# Nanobody variants against elongation factor 1-beta

The target was elongation factor 1-beta from Methanomicrobiaceae.

Target sequence: MGDVAVIFKVMPESPEVDLEALKATIKELLPGTQDIQVEPIGFGLSALKMIIVVPDGEGTPEDAEASLKAIEGVESAEIESVTLT

Starting nanobody, numbered sequentially along the chain: AVQLQASGGGFVQPGGSLRLSCAASGFSFRYFGNGWFRQAPGKEREFVSAIVAKDGSTYYADSVKGRFTISRDNSKNTVYLQMNSLRAEDTATYYCARTKAWDSDDVSDEDEYPVWGQGTQVTVSS

Folding the sequences together gives this model.
């Protein structure tokens, strides 16, 4: 049984959101989170792109998505891919 | 545990219809695609139909186009294969399988399907 890799793109609400604090919150909330990349998108705003790995048959991409959307300072969280590794 | 349960096979006369079901547990067809393959005795397993998880796109082997329709019901986590105008050549064990990713460029390649269910027998005879 393999692992499932879920790629998320998280948009902060504004350029004033502390990205380092947001990264720390995400890692604490979702321990399967791999390294989080900061992707500049313009006007001082950056997206966070990350891989969250969970065992196949345990946890769901929907649960991780909901957790991310609930974080203060997050405008949106979208699944970009789901792959068995 | 990740499981696929194929059902709905049976004995039918030529020109008849059957609907196969593939129920999933341990994962969601929202995030992983489904493929149907079949194998007749003495023949290699062949692609029948697929549905891609990301956008719901459907694909069919030439031999079944216009006769078979694949569909997905995410609320029941089940994929269906509606088989109409059945012919003797459709006699086979039908297998459902799960893709490795929520989209795929090569849905007819068995290597894209790491998880397989038990087969269900379809027999088309007078």
């Amino acid at each position: 049984m393999g692992d499932v890799a879920v790629i998320f793109k998280v948009m902060p609400e504004s350029p004033e959101v502390d990205l380092e604090a947001l990264k720390a919150t995400i890692k604490e909330l979702l321990p399967g989170t791999q390294d989080i990349q900061v992707e500049p998108i313009g006007f001082g705003l950056s997206a966070l792109k990350m891989i969250i790995v969970v065992p196949d048959g345990e946890g769901t991409p929907e649960d991780a998505e909901a957790s991310l959307k609930a974080i203060e300072g997050v405008e949106s969280a979208e699944i970009e891919s789901v792959t068995l590794t | 545990a990740v499981q696929l349960q194929a059902s709905g096979g049976g004995f039918v006369q030529p020109g008849g219809s059957l609907r196969l079901s593939c129920a999933a547990s341990g994962f969601s067809f929202r995030y992983f695609g489904n493929g149907w393959f079949r194998q007749a005795p003495g023949k290699e397993r062949e692609f029948v139909s697929a549905i891609v998880a990301k956008d719901g796109s459907t694909y069919y082997a030439d031999s079944v186009k216009g006769r078979f329709t694949i569909s997905r019901d995410n609320s029941k986590n089940t994929v269906y294969l509606q088989m109409n105008s059945l012919r003797a050549e459709d006699t086979a064990t039908y297998y459902c399988a799960r893709t490795k990713a929520w989209d795929s460029d090569d849905v007819s390649d068995e290597d894209e399907y790491p998880v397989w269910g038990q087969g269900t027998q379809v027999t088309v005879s007078s």

All structures and outcomes here were predicted by computation, and none was measured.

## Round 1: R98Y

The CDR3 swap R98Y ranked far lower than the starting design, which remained the template. R98 had formed a salt bridge with D56 in a target loop, whereas the tyrosine variant could not be placed on the target with confidence. Losing the positive charge opposite that aspartate was the likely cause.

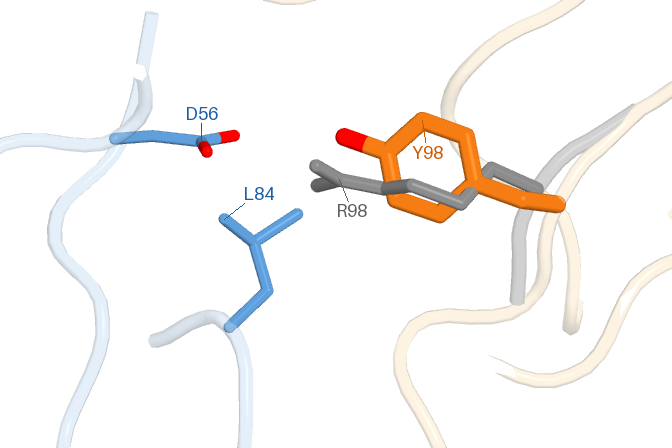
R98Y laid onto the template's pose near target D56 and L84, with the old side chain gray, the new one orange and target residues blue. In every panel, a dashed line is a polar contact in that particular model; the text counts only contacts that most of the models share.

## Round 2: R30Y

In CDR1, R30Y ranked lower than the template. The arginine had made a salt bridge with E62 on a target helix, and no reliable pose emerged with tyrosine. A rigid, neutral ring was probably less able than a flexible polar chain to reach that carboxylate.

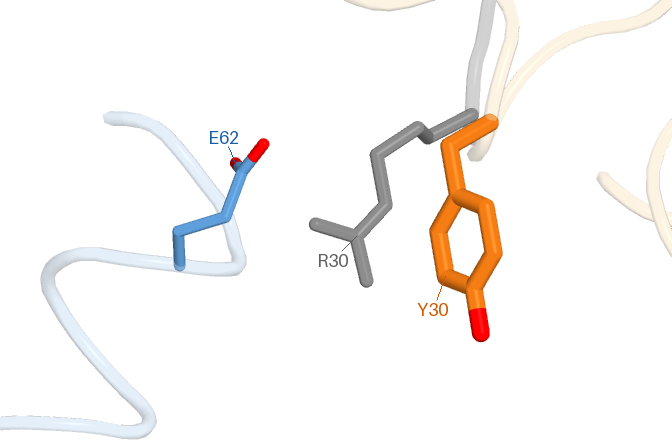
R30Y beside target E62.

## Round 3: W102K

Swapping the CDR3 tryptophan for lysine, W102K, sent the ranking far lower. W102 had rested against target strand residues I79, E80, S81 and V82, with a hydrogen bond joining its backbone to that of V82. The lysine variant's placement was uncertain. Despite nearby target E80, a charge may have been poorly accommodated against this partly nonpolar stretch.

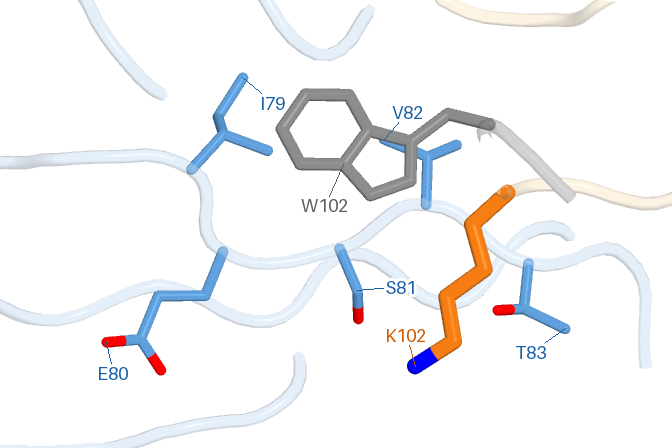
W102K overlaid on the template's pose, with target I79, E80, S81, V82 and T83.

## Round 4: W102I

W102I ranked about level with the template and was not carried forward. Isoleucine kept the backbone hydrogen bond to target V82 and still leaned on that residue, but gave up the packing against I79, E80 and S81. This suggested that the tryptophan's broad footprint added little net benefit.

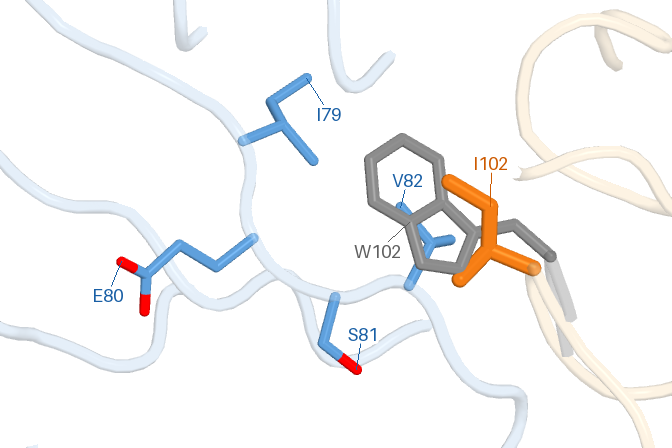
W102I along target I79, E80, S81 and V82.

## Round 5: Y31N

The design ranked far lower with Y31N in CDR1. Y31 had sat between the target's helix and strand, touching P61, E62, I79 and V82, and asparagine yielded no trustworthy complex. A short, polar amide was presumably a poor match for this largely hydrophobic patch.

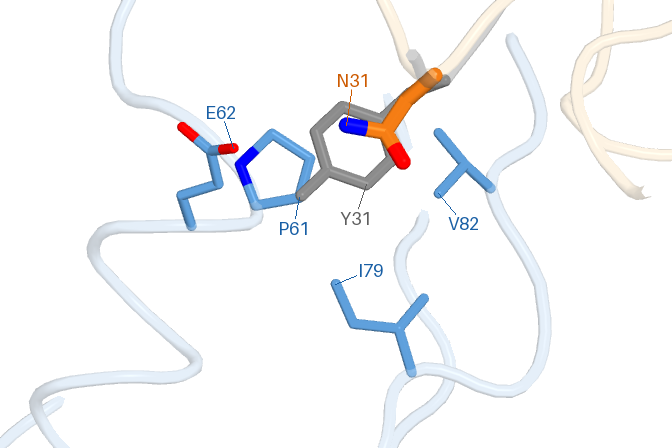
Y31N superimposed on the template's pose among target P61, E62, I79 and V82.

## Round 6: Y31M

At the same position, Y31M ranked higher and became the template. Methionine covered target P61, E62, I79 and V82, as tyrosine had. Nearby, the backbone of binder G26 gained a hydrogen bond to target E58, while binder S28 paired backbones with target G57 and met P61. Binder framework residue V2 lost its contact with target D56. The flexible, nonpolar methionine may have filled the patch while letting CDR1 settle against the target loop.

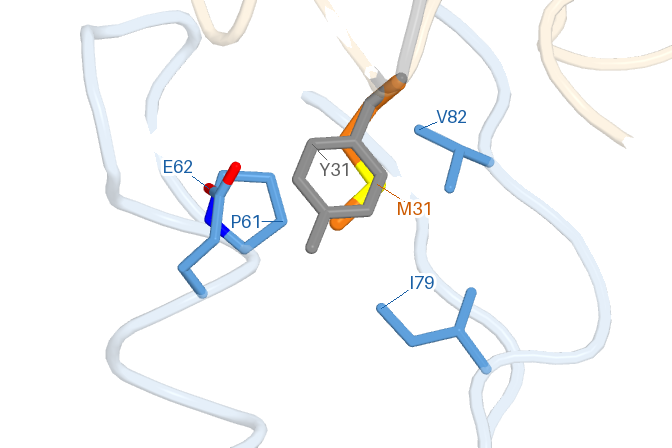
Y31M among target P61, E62, I79 and V82.

## Round 7: A101I

A101I, in CDR3, ranked far below the new template. The alanine had nestled against target T83, between binder K100 and W102, whose backbones bonded to the target strand. With isoleucine, the pose was unresolved. A branched side chain plausibly needed more room than such close backbone pairing allowed.

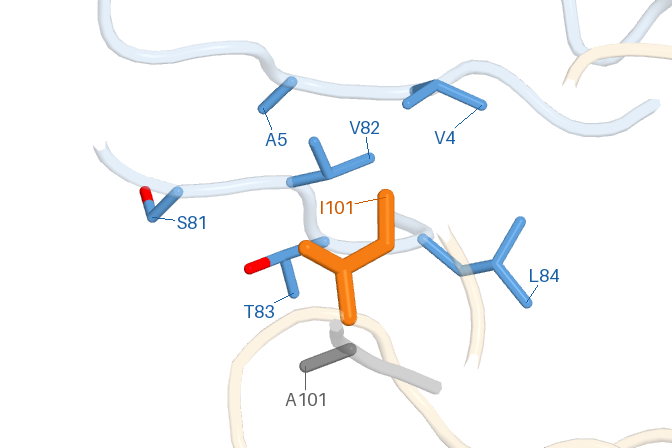
A101I laid onto the template's pose, with target V4, A5, S81, V82, T83 and L84.

## Round 8: W102Y

A far lower ranking followed W102Y. In this template, W102 lay along target I79 through V82 and hydrogen-bonded to the backbones of both E80 and V82. Tyrosine gave no dependable pose. An aromatic ring alone was evidently insufficient, though the contacts did not explain why tyrosine fared so poorly where isoleucine had been tolerated.

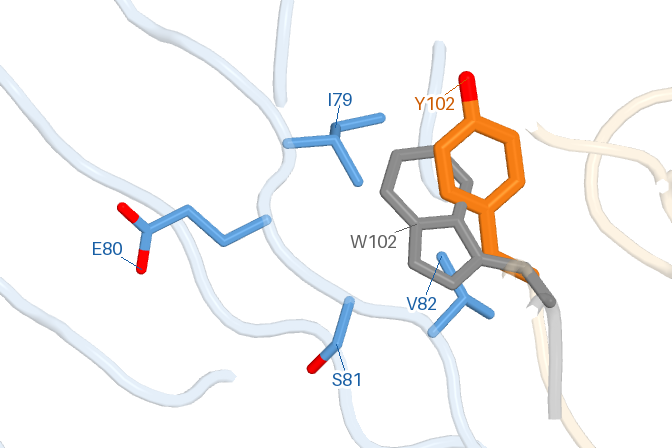
W102Y next to target I79, E80, S81 and V82.

## Round 9: F27Y

The CDR1 swap F27Y ranked higher and was carried forward alongside Y31M. Both rings only grazed target D56, G57 and E58. The added hydroxyl might have suited the polar surroundings of this loop, but the unchanged contacts left the gain unexplained.

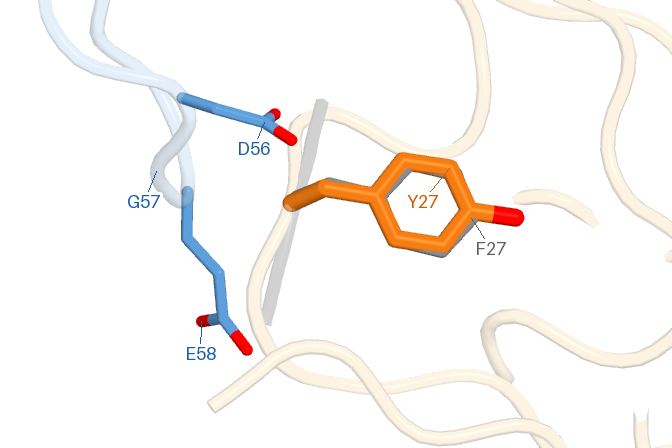
F27Y near target D56, G57 and E58.

## Round 10: W102S

With W102S the design ranked higher, and serine joined the template. The tryptophan's packing along target I79 through V82 disappeared, but S102 preserved the backbone pairing with V82 and added a side-chain hydrogen bond to that residue's backbone. In CDR2, binder K54 gained a hydrogen bond to the backbone of target E80, while binder M31 lost touch with target P61. A small hydroxyl can satisfy exposed backbone groups on a strand, and removing the large ring may also have let K54 approach.

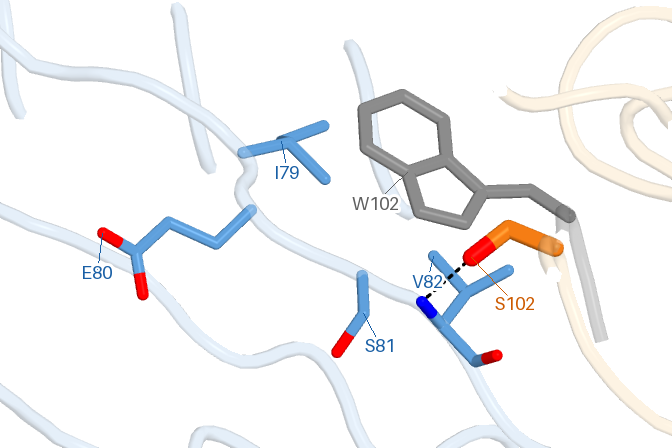
W102S along target I79, E80, S81 and V82.

## Round 11: S102Y

S102Y ranked lower, so serine stayed. This time tyrosine held a pose, retaining the backbone pairing with target V82 and replacing serine's side-chain bond with packing. Binder M31 and P114 picked up contacts with target P61 and L84, respectively, but binder K54 lost its bond to target E80 and binder A101 came away from target T83. The added packing apparently did not make up for the disturbed fit along the strand.

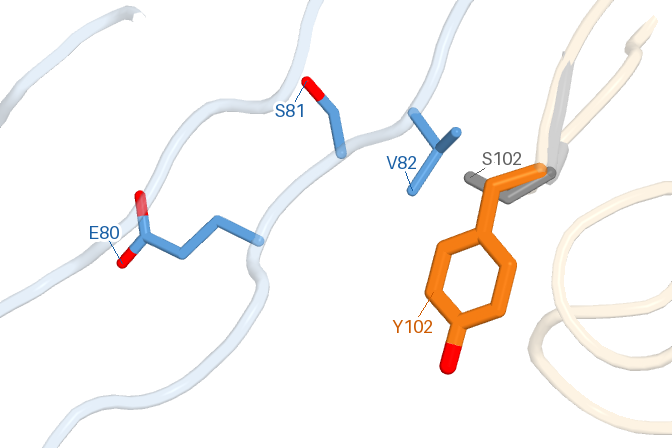
S102Y beside target E80, S81 and V82.

## Round 12: G26N

Giving CDR1 position 26 a side chain, with G26N, left the design ranked far lower. The glycine backbone had hydrogen-bonded to target E58, whereas asparagine merely brushed D56, G57 and E58. Binder S102 gained packing against target V82, but binder K54 lost its bond to target E80. Glycine can adopt backbone angles that are difficult for other residues, which may have been needed to reach the loop.

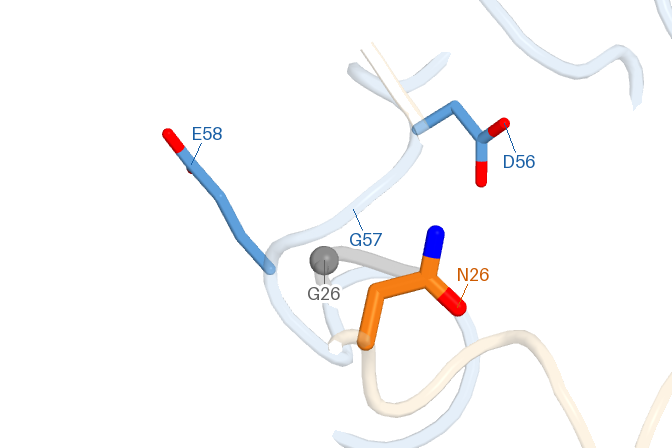
G26N near target D56, G57 and E58.

## Round 13: S28T

S28T, also in CDR1, ranked lower. Threonine retained serine's backbone pairing with target G57 and its contact with P61, but traded a hydrogen bond to target E62 for bonds to the backbones of G57 and G59. Binder M31 also regained target P61. The extra methyl group may have turned the hydroxyl away from a more useful, charged partner.

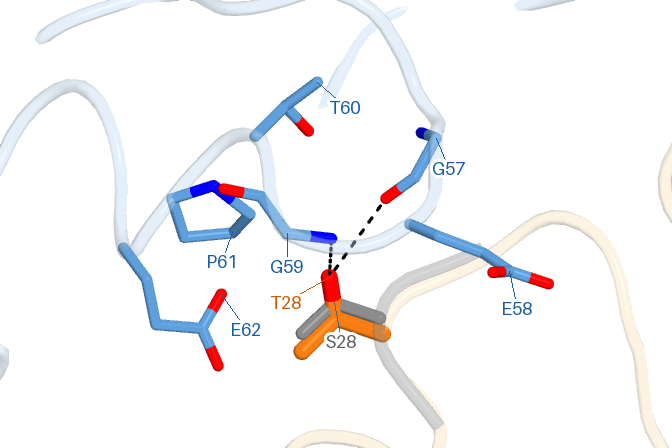
S28T with target G57, E58, G59, T60, P61 and E62.

## Round 14: F32S

The ranking fell far lower with F32S. This CDR1 phenylalanine had pressed against target V4, V82 and L84, a hydrophobic cluster on the strands, and the serine variant had no convincing placement. Serine was probably too small and polar to cover that surface.

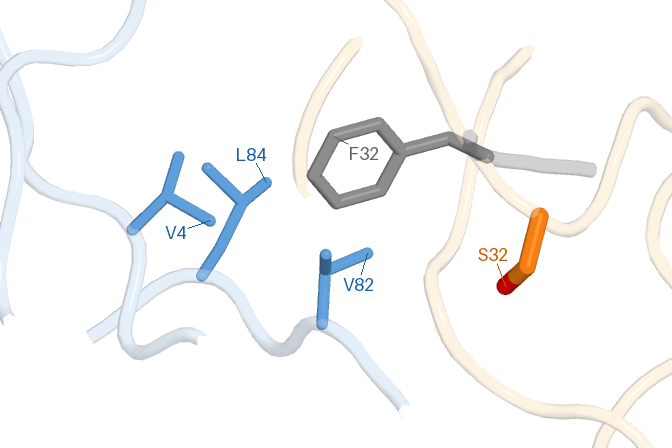
F32S overlaid on the template's pose by target V4, V82 and L84.

## Round 15: R30Q

R30Q left the ranking essentially unchanged, and the template kept arginine. Glutamine replaced the salt bridge to target E62 with a hydrogen bond, and binder M31 touched target P61 again. Taken with R30Y, this implied that a flexible polar partner for E62 mattered more than a formal charge.

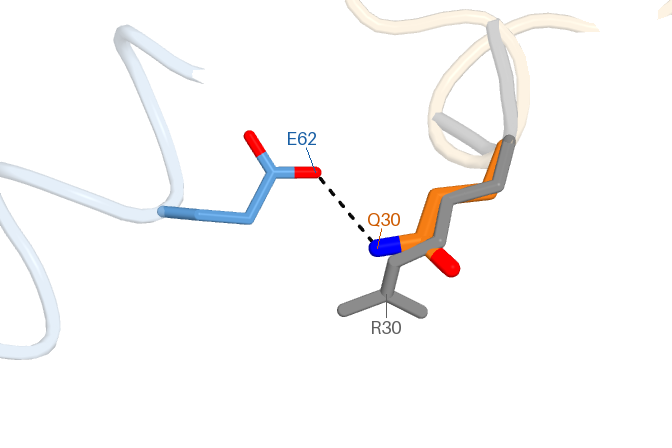
R30Q beside target E62.

## Round 16: R98H

Compared with the template, R98H ranked far lower. R98 had both bridged to target D56 and leaned against target L84, and with histidine the complex was poorly defined. Like tyrosine earlier, the mostly neutral histidine presumably lacked arginine's combination of flexible reach and positive charge.

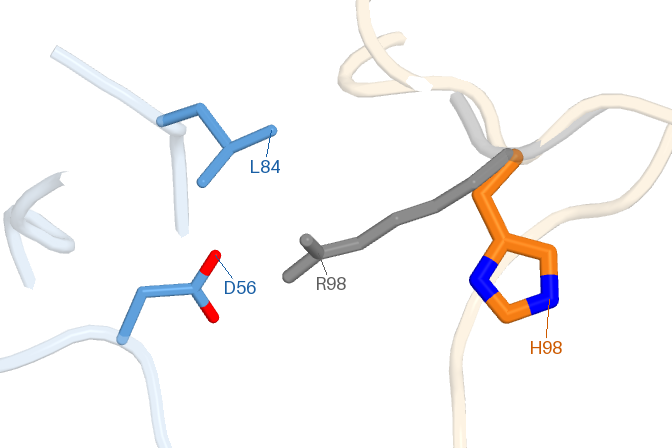
R98H superimposed on the template's pose near target D56 and L84.

## Round 17: Y27R

Y27R ranked far lower and was not kept. Y27 had only skimmed target D56, G57 and E58, yet arginine produced no credible pose, even beside these acidic residues. Such light contact could not account for the drop. Since both phenylalanine and tyrosine were accommodated, the ring may have supported the shape of CDR1 itself.

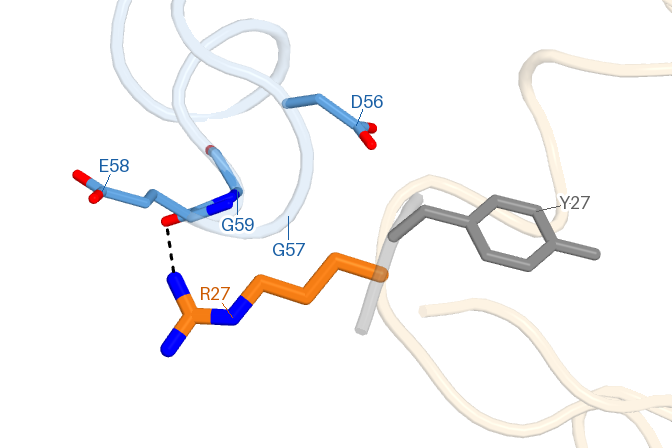
Y27R near target D56, G57, E58 and G59.

## Final design: F27Y, Y31M and W102S

The best design overall carried F27Y, Y31M and W102S. It ranked far higher than the start, and its interface was predicted with confidence.

Final sequence: AVQLQASGGGFVQPGGSLRLSCAASGYSFRMFGNGWFRQAPGKEREFVSAIVAKDGSTYYADSVKGRFTISRDNSKNTVYLQMNSLRAEDTATYYCARTKASDSDDVSDEDEYPVWGQGTQVTVSS

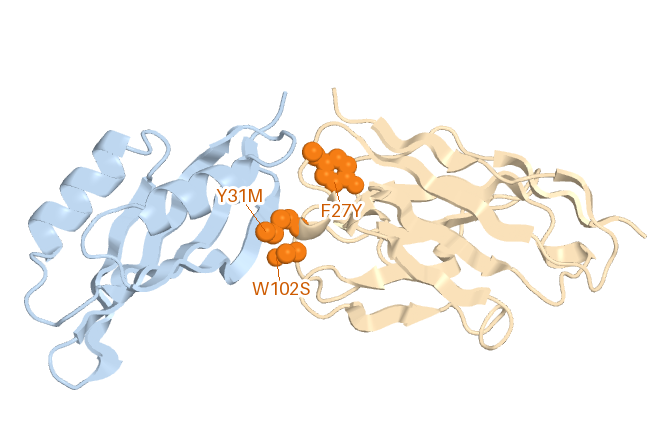
The whole final complex, with the target pale blue, the binder pale orange and the side chains from F27Y, Y31M and W102S as orange spheres.

## What the predictions favored

Along the target strand from I79 to L84, the predictions favored close backbone pairing through binder K100 and S102, with a small A101 between them and binder K54 reaching the backbone of target E80. Serine was preferred at 102, although tryptophan and isoleucine were tolerated. The neighboring hydrophobic surface called for substantial nonpolar side chains: binder M31 against target I79 and V82, and binder F32 against target V4, V82 and L84.

At the target's acidic loop and helix, the preferred arrangement placed binder R98 opposite D56 and a flexible hydrogen-bond donor, arginine or glutamine, at binder position 30 opposite E62. CDR1 did best with glycine at 26, tyrosine at 27 and serine at 28.

The predictions argued against adding bulk at binder positions 26, 28 or 101, putting small polar residues at 31 or 32, using tyrosine at 30 or 102, and replacing R98. Nearby acidic residues were also no sufficient reason to add positive charge, since lysine at 102 and arginine at 27 both ranked far lower.